# Antibody Fv design against a bacterial winged helix-turn-helix regulator

Target, a bacterial winged helix-turn-helix transcriptional regulator: MGIDHESSTPLYVQLAALLRAQIEDGTITKRLPSVKTLSQEHGVSHITAERALTTLKDAGLITPVIGKGYYVAGT

Starting Fv, numbered sequentially along each chain: VH: EVQLQESGPGLVQPSQSLSITCTVSGFSSPYIAAHWVRQSPGKGLEWLGVINIDGETEYNAAFISRLSISKDNSKSQVFFKMNSLQTNDTAIYFCVRNEIGGRYYAYWGQGTLVTVSA VL: DVLMTQTPLSLPVSLGDQASISCRSSQTLLDSDGIINLEWYLQKPGQSPKLLIYKASNRFSGVPDRFSGSGSGTDFTLKISRVEAADLGVYYCFQSQQTPYTFGGGTKLEIK

Predicted starting complex, target first:
């Protein structure tokens, strides 16, 4: 699973790094998982999942599409 | 092997509080999470709430005024507390966890029976 | 809250029979990721529920292929092609689409 719960790195940073790696290796090509999916599959709260997505957005890697979620930038 | 085990009081008098401890073992991480589900003759299976690995909680709105879930990662324990019990709170209480990387309840404790009786 | 309605409440069978259990949700269980948040659990007497089916149709590890799940949206079915003694117990459908997560009322599969 890519999250290291023994790391001092915040959980949302680790989740963002996991998602970035998945974008870079082609596992995610278009739409990112929803906050609900991220929360349920990683066992984190909505707050942590939203923070991870916001981190990727602020880095320019993903773009929100109203009513549809987040997409890899340039798709 | 992942295991969850509930430890509770068995018998509680009306208007008193219920405390149950769920002990979690077999996960590779000290950061624990659990959902709570109860089963009663009158209402069947009911989801009560969750504490996530980040420590955030979410409660079923029907119970939010009297329910508190907390944990101690160093002891691998999740604590369930419910106030103001009545006889219709008599149920088997389970702690439950999702499979790592999934969203379905693969790991259930054996449950602990709580009887609320005057 | 999402209401989960199971029918029948009791399903008497002979061993070897086909069995079919229905679950209807008051709201769609299909999420924005295309995932159907419907699960089936079997609870045998004195035991905790055990997962059989997730995402409406996916068998959990170790579940025999005589179990199949189907449905979409709000109408779901669990089928058992040849009932064995180990299949007896109470079946519950469950939704994880939105909190509070909710279970159906159960269907007891029992010998005639």
């Amino acid at each position: 699973m890519g999250i290291d719960h023994e790391s001092s790195t915040p959980l949302y940073v680790q989740l963002a790094a996991l998602l970035r790696a998945q974008i870079e290796d082609g596992t995610i090509t278009k739409r990112l998982p929803s906050v609900k999916t991220l929360s349920q599959e990683h066992g984190v709260s909505h707050i942590t999942a939203e923070r991870a997505l916001t981190t990727l957005k602020d880095a320019g890697l993903i773009t929100p599409v109203i009513g549809k979620g987040y997409y890899v930038a340039g798709t | 092997e992942v295991q969850l085990q509930e430890s509770g009081p068995g018998l509680v008098q009306p208007s008193q509080s219920l405390s149950i401890t769920c002990t979690v073992s077999g996960f590779s991480s000290p950061y624990i999470a659990a959902h709570w589900v109860r089963q009663s003759p009158g209402k069947g299976l009911e989801w009560l709430g969750v504490i996530n690995i980040d420590g955030e909680t979410e409660y079923n709105a029907a119970f939010i005024s009297r329910l508190s879930i907390s944990k101690d990662n160093s002891k691998s324990q999740v604590f369930f507390k419910m106030n103001s019990l009545q006889t219709n709170d008599t149920a088997i209480y389970f702690c439950v966890r999702n499979e790592i990387g999934g969203r379905y309840y693969a790991y259930w404790g054996q449950g602990t029976l709580v009887t609320v009786s005057a | 809250d999402v209401l989960m309605t199971q029918t029948p409440l009791s399903l008497p069978v002979s061993l070897g029979d086909q069995a079919s259990i229905s679950c209807r949700s008051s709201q769609t269980l299909l999420d924005s990721d295309g995932i159907i948040n419907l699960e089936w659990y079997l609870q045998k007497p004195g035991q905790s529920p055990k997962l059989l089916i997730y995402k409406a149709s996916n068998r959990f590890s170790g579940v025999p292929d005589r179990f199949s799940g189907s449905g979409s949206g709000t109408d779901f079915t669990l089928k058992i092609s040849r009932v064995e003694a180990a299949d007896l117990g109470v079946y519950y459908c469950f939704q994880s689409q939105q909190t509070p997560y909710t279970f159906g009322g159960g269907t007891k599969l029992e010998i005639k």

All structures here are models, and every outcome is a prediction drawn from the modeled interface rather than a measurement.

## 1. Light-chain D31E

Replacing light-chain D31 in CDR-L1 with glutamate decreases predicted affinity. The aspartate forms a salt bridge with target K36. One methylene longer, E31 instead packs against K36 and S34 and hydrogen-bonds to S34. Contacts elsewhere shift both ways, but the shorter acid seems better placed to pair with the lysine. The starting design remains the reference.

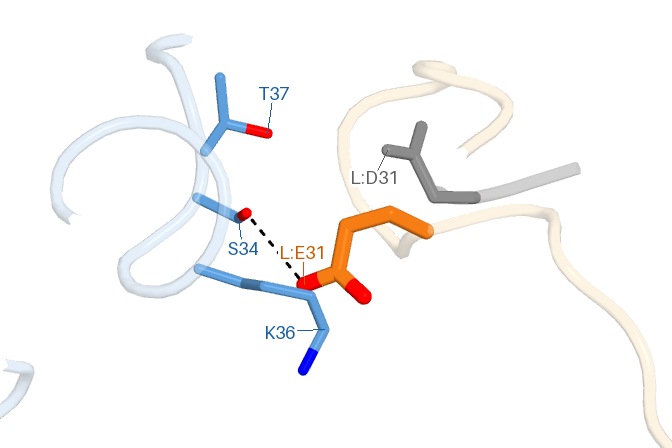
Light-chain D31E near target S34, K36 and T37, with the old side chain gray, the new one orange and target residues blue. Each close-up shows one of several predicted models, with close polar atoms joined by dashes; the text goes by what most predictions agree on, which may be fewer bonds.

## 2. Heavy-chain S29L and P30I

With S29L and P30I in CDR-H1, the mutant ranks better. Previously, S29 lies against target H5 and P30 against E6. Now I30 covers H5, while L29 makes no lasting target contact. A branched hydrocarbon may suit the histidine ring, though neither replacement is tested alone. Both carry forward into the new reference.

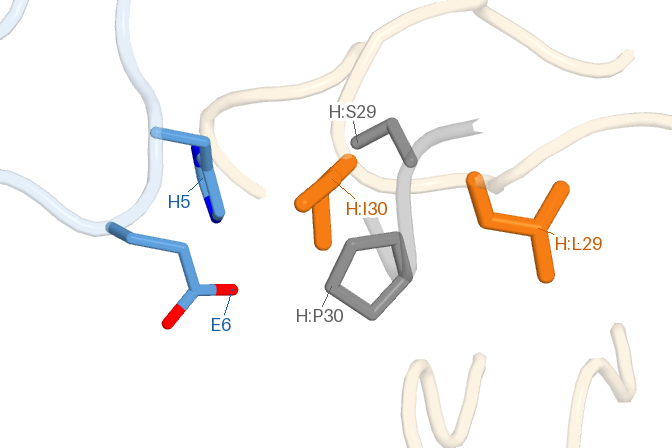
Heavy-chain S29L and P30I near target H5 and E6, with the old binder laid onto the new pose.

## 3. Heavy-chain I30L and light-chain D33E

Pairing heavy-chain I30L with light-chain D33E decreases predicted affinity. L30 still rests on target H5 and adds a backbone hydrogen bond to it. In CDR-L1, E33 keeps the aspartate's hydrogen bonds to target S34 and T37 but loses its salt bridge with R31. Light-chain N37 and S96 also lose their bonds to target K36. The longer acid may unsettle this polar network, but its effect cannot be separated from I30L. Neither is kept.

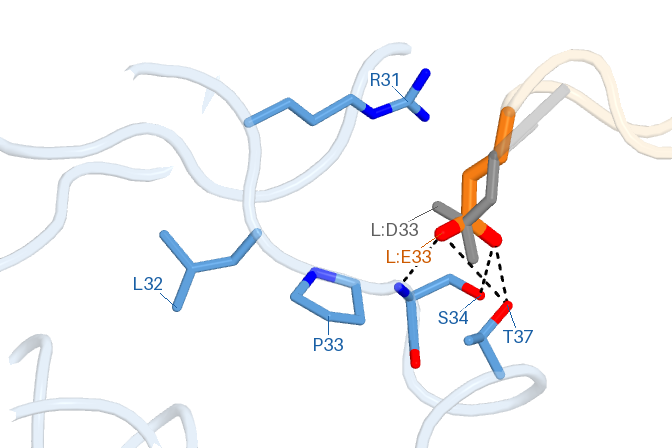
Light-chain D33E beside target R31, P33, S34 and T37.

## 4. Light-chain S32D and Y101R

The mutant carrying S32D in CDR-L1 and Y101R in CDR-L3 ranks far worse. S32 hydrogen-bonds to target R31 through both backbone and side chain, and Y101 bonds to target Q40. Their replacements only graze these partners, and light-chain N37 and S96 again let go of K36. An acid placed near an arginine does not guarantee a salt bridge. The reference stands.

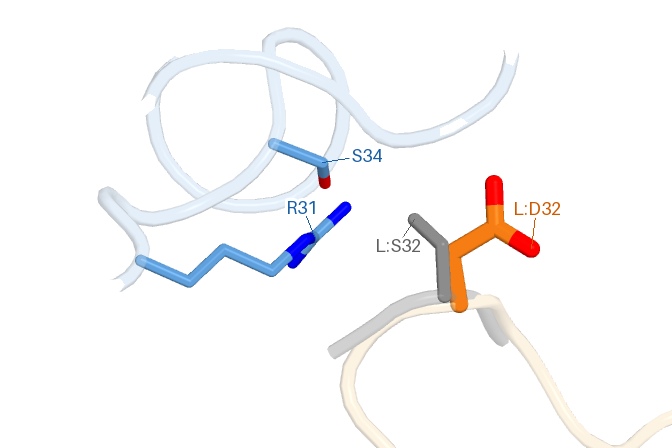
Light-chain S32D with target R31 and S34.

## 5. Light-chain I35N and Y101W

Predicted affinity decreases sharply with I35N and Y101W. CDR-L1 position 35 has little target contact with either side chain. W101 stays aromatic but lacks the tyrosine hydroxyl and makes no hydrogen bond to target Q40. The same two bonds to K36 disappear. Losing the Q40 bond is a plausible cause, although I35N may contribute. Both replacements are dropped.

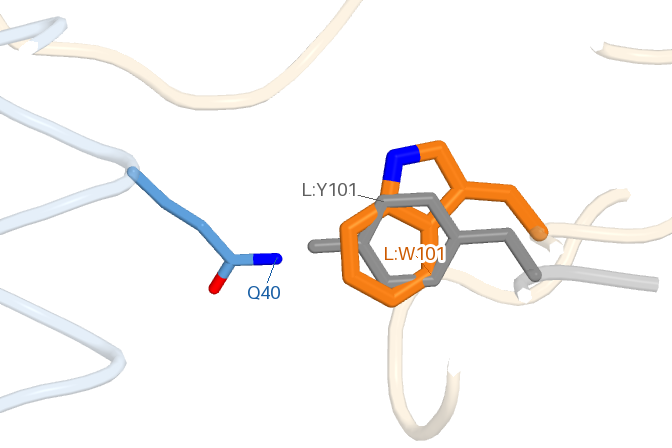
Light-chain Y101W next to target Q40.

## 6. Heavy-chain D54L and light-chain S32W

Combining heavy-chain D54L with light-chain S32W gives a mutant that ranks far worse. In the reference, D54 in CDR-H2 hydrogen-bonds to the backbone and side chain of target S45 and to T48. Leucine's side chain cannot form these bonds, and tryptophan adds considerable bulk beside target R31. The mutant cannot be placed reliably on the target, so its contacts are unknown. The reference is unchanged.

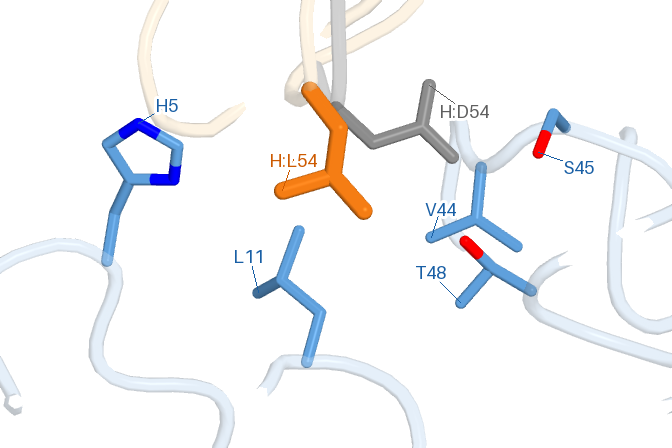
Heavy-chain D54L laid onto the earlier design's pose, near target L11, V44, S45 and T48.

## 7. Heavy-chain G101R and light-chain S32W

Heavy-chain G101R together with light-chain S32W greatly decreases predicted affinity. In CDR-H3, the new arginine merely brushes target E41, as glycine does, and forms no salt bridge. W32 keeps the backbone bond to target R31 and spreads over R31, P33, S34, K68 and G69. Meanwhile, heavy-chain D54 loses its hold on S45. The added bulk may shift the Fv at the expense of that distant site, though either replacement could be responsible. Neither carries forward.

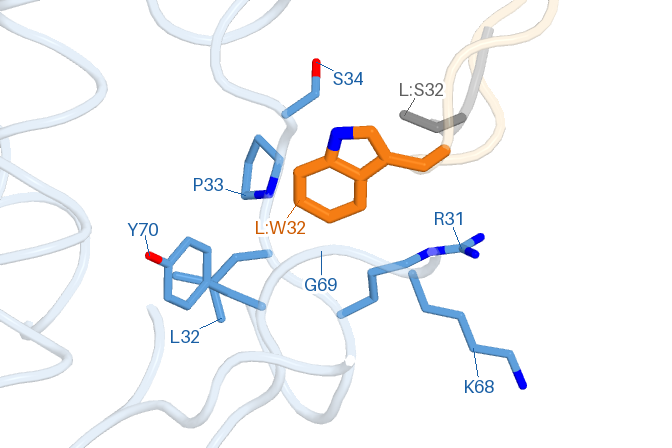
Light-chain S32W among target R31, P33, S34, K68 and G69.

## 8. Light-chain Q97R

On its own, Q97R in CDR-L3 ranks far worse. Both side chains have only marginal contact with target K36, and no established contact is lost, so the contacts do not explain the result. Repulsion between arginine and the lysine is one possibility. Q97 stays.

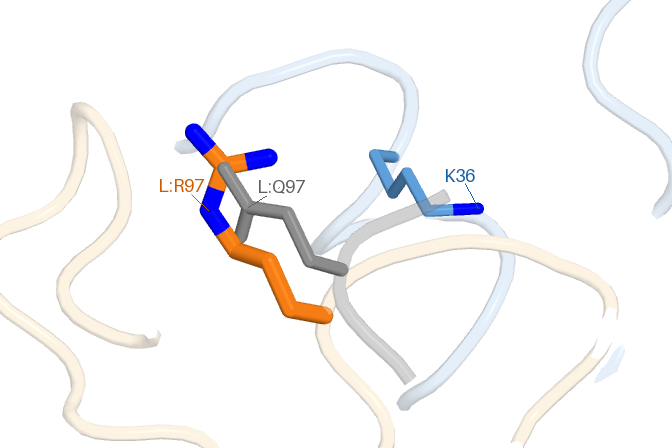
Light-chain Q97R beside target K36.

## 9. Heavy-chain I53V and D54Q

The CDR-H2 replacements I53V and D54Q bring a large decrease in predicted affinity. V53 preserves the backbone-to-backbone bond with target G43 but no longer reaches L11. Q54 touches L11 instead and retains the bonds to S45 and T48, though it gives up packing on S45 and carries no charge. Heavy-chain N52 and E56 lose packing on V44 and S45, and heavy-chain R103 loses its bond to Q40. This suggests a poorer fit around the target loop despite the surviving hydrogen bonds. The pair is discarded.

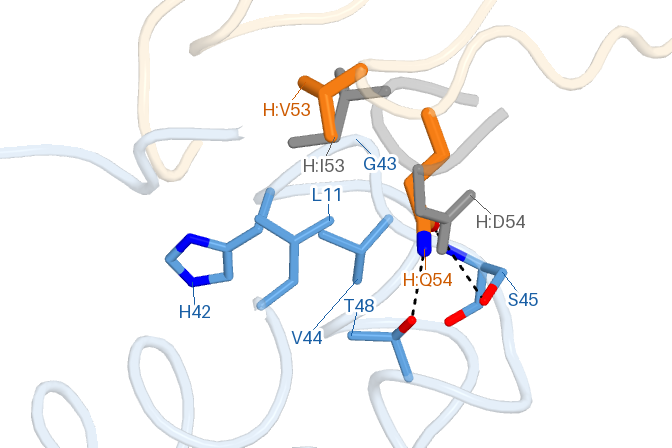
Heavy-chain I53V and D54Q against target L11, G43, V44, S45 and T48.

## 10. Light-chain N37T

With N37T in CDR-L1, the design ranks worse. Asparagine accepts a hydrogen bond from target K36, whereas the shorter threonine hardly reaches it. The light-chain S96 backbone bond to K36 and the light-chain S32 side-chain bond to R31 go too. N37 appears to help organize this region, and it is retained.

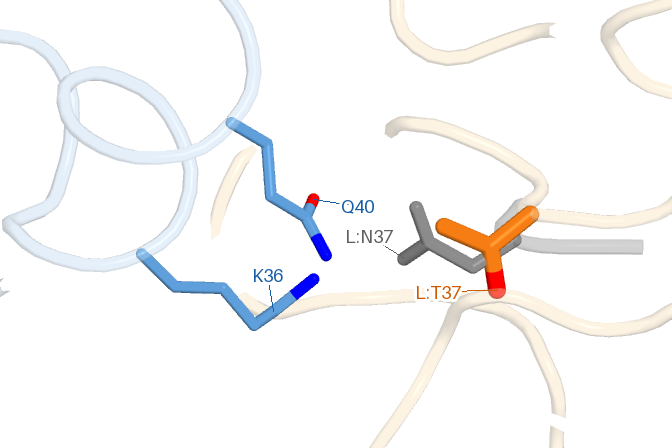
Light-chain N37T with target K36 and Q40.

## 11. Light-chain D33G and Y101Q

The D33G and Y101Q mutant ranks far worse. Glycine removes the carboxylate that ties CDR-L1 to target R31, S34 and T37, while glutamine may be too short to reproduce the tyrosine's bond to Q40. No dependable binding pose emerges, so these explanations rest on the reference's contacts. Neither replacement is adopted.

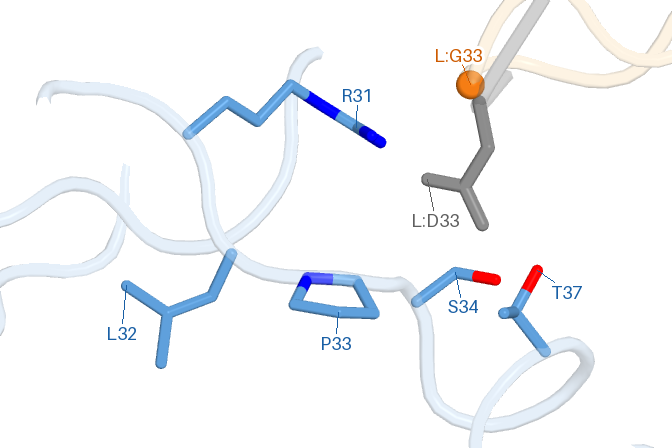
Light-chain D33G laid onto the earlier design's pose, near target R31, S34 and T37.

## 12. Light-chain S32A

Predicted affinity is essentially unchanged by S32A. Alanine loses the side-chain hydrogen bond to target R31 but preserves the backbone one, so the hydroxyl looks dispensable. Given the aspartate and tryptophan mutants, a small neutral residue may be what suits this position, although those both include a second replacement. The reference keeps serine.

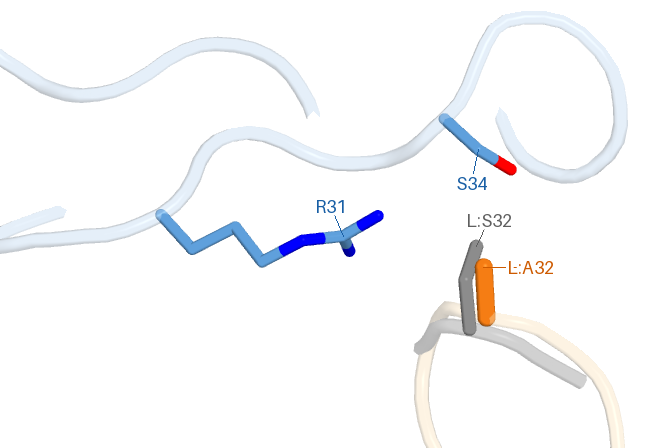
Light-chain S32A near target R31 and S34.

## 13. Light-chain N37E

Introducing N37E decreases predicted affinity steeply. Glutamate turns the hydrogen bond with target K36 into a salt bridge, but the light-chain S96 backbone loses its bond to that lysine, as it does with threonine. Since light-chain D31 already pairs with K36, another acid may add little while disturbing the lysine's position. Asparagine stays.

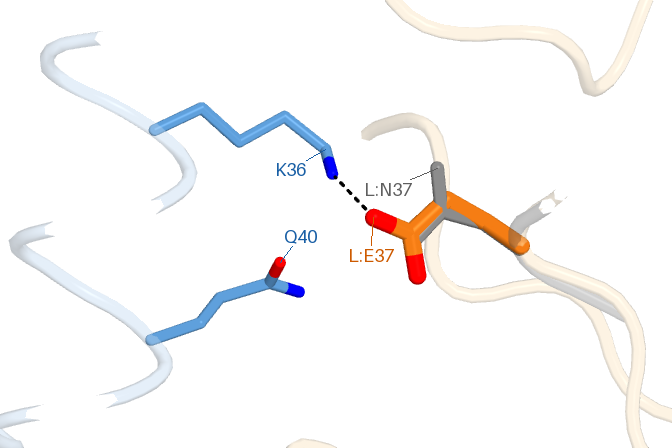
Light-chain N37E beside target K36 and Q40.

## 14. Heavy-chain N52Y

Replacing N52 in CDR-H2 with tyrosine increases predicted affinity. Asparagine lies against target G43 and V44, and tyrosine extends that contact to S45. Its broad ring probably covers this loop of small residues more fully, and no other contact is lost. This mutant becomes the reference.

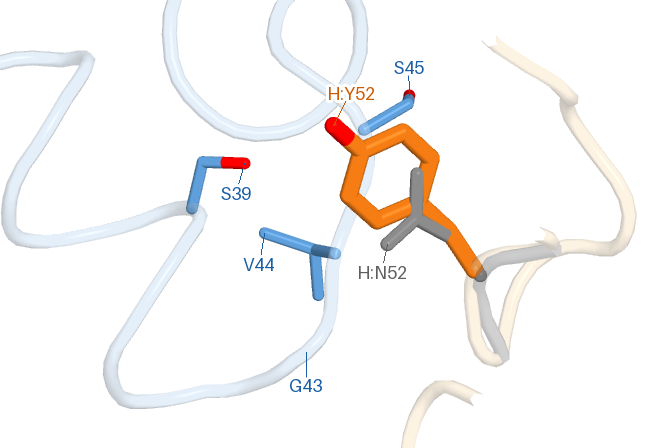
Heavy-chain N52Y against target G43, V44 and S45.

## 15. Heavy-chain I100Y and G102T

With I100Y and G102T in CDR-H3, the mutant ranks better. I100 has no persistent target contact, whereas Y100 hydrogen-bonds to H42 at the end of a target helix. Like the glycine before it, T102 only skims Q40 and E41. Between the replacements, heavy-chain G101 gains a backbone-to-backbone bond with E41. Tyrosine supplies reach and a polar tip, and threonine may restrain the loop, but their contributions are not separated. Both are kept.

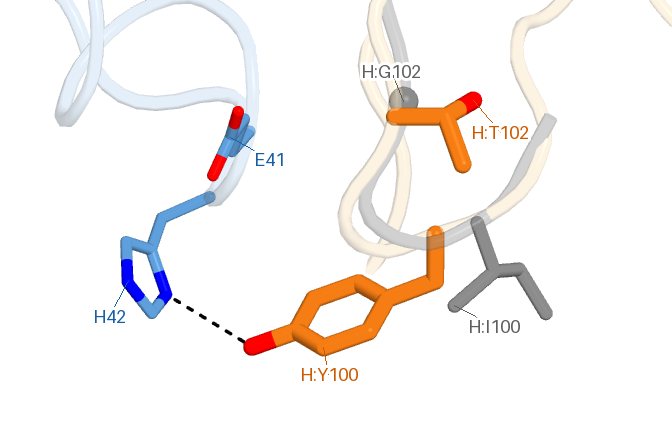
Heavy-chain I100Y and G102T near target E41 and H42.

## Best design and what the target favors

The best design carries heavy-chain S29L, P30I, N52Y, I100Y and G102T with the original light chain. It ranks far better than the start, and its interface is modeled with confidence.

Final sequence: VH: EVQLQESGPGLVQPSQSLSITCTVSGFSLIYIAAHWVRQSPGKGLEWLGVIYIDGETEYNAAFISRLSISKDNSKSQVFFKMNSLQTNDTAIYFCVRNEYGTRYYAYWGQGTLVTVSA VL: DVLMTQTPLSLPVSLGDQASISCRSSQTLLDSDGIINLEWYLQKPGQSPKLLIYKASNRFSGVPDRFSGSGSGTDFTLKISRVEAADLGVYYCFQSQQTPYTFGGGTKLEIK

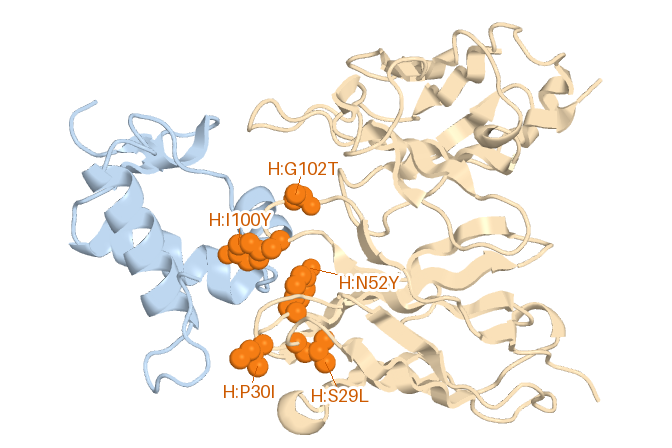
The final complex, with the target pale blue, the binder pale orange and side chains that differ from the start as orange spheres.

On the light chain, the predictions favor a precisely spaced polar network. Short acids at D31 and D33 pair with target K36 and R31, neutral N37 and the S96 backbone hold K36, and Y101 bonds to Q40. Position 32 accepts serine or alanine.

On the heavy chain, they favor hydrophobic or aromatic cover: I30 on target H5, Y52 over G43 to S45, and I53 reaching L11. Polar contacts complete the fit, with D54 bonding to target S45 and T48, Y100 to H42, the G101 backbone to E41, and R103 to T37, Q40 and E41.

The predictions argue against lengthening the CDR-L1 acids, adding charge of either sign near target K36, and trading established hydrogen bonds for bulk. Several of these preferences rest on paired replacements and remain tentative for individual positions.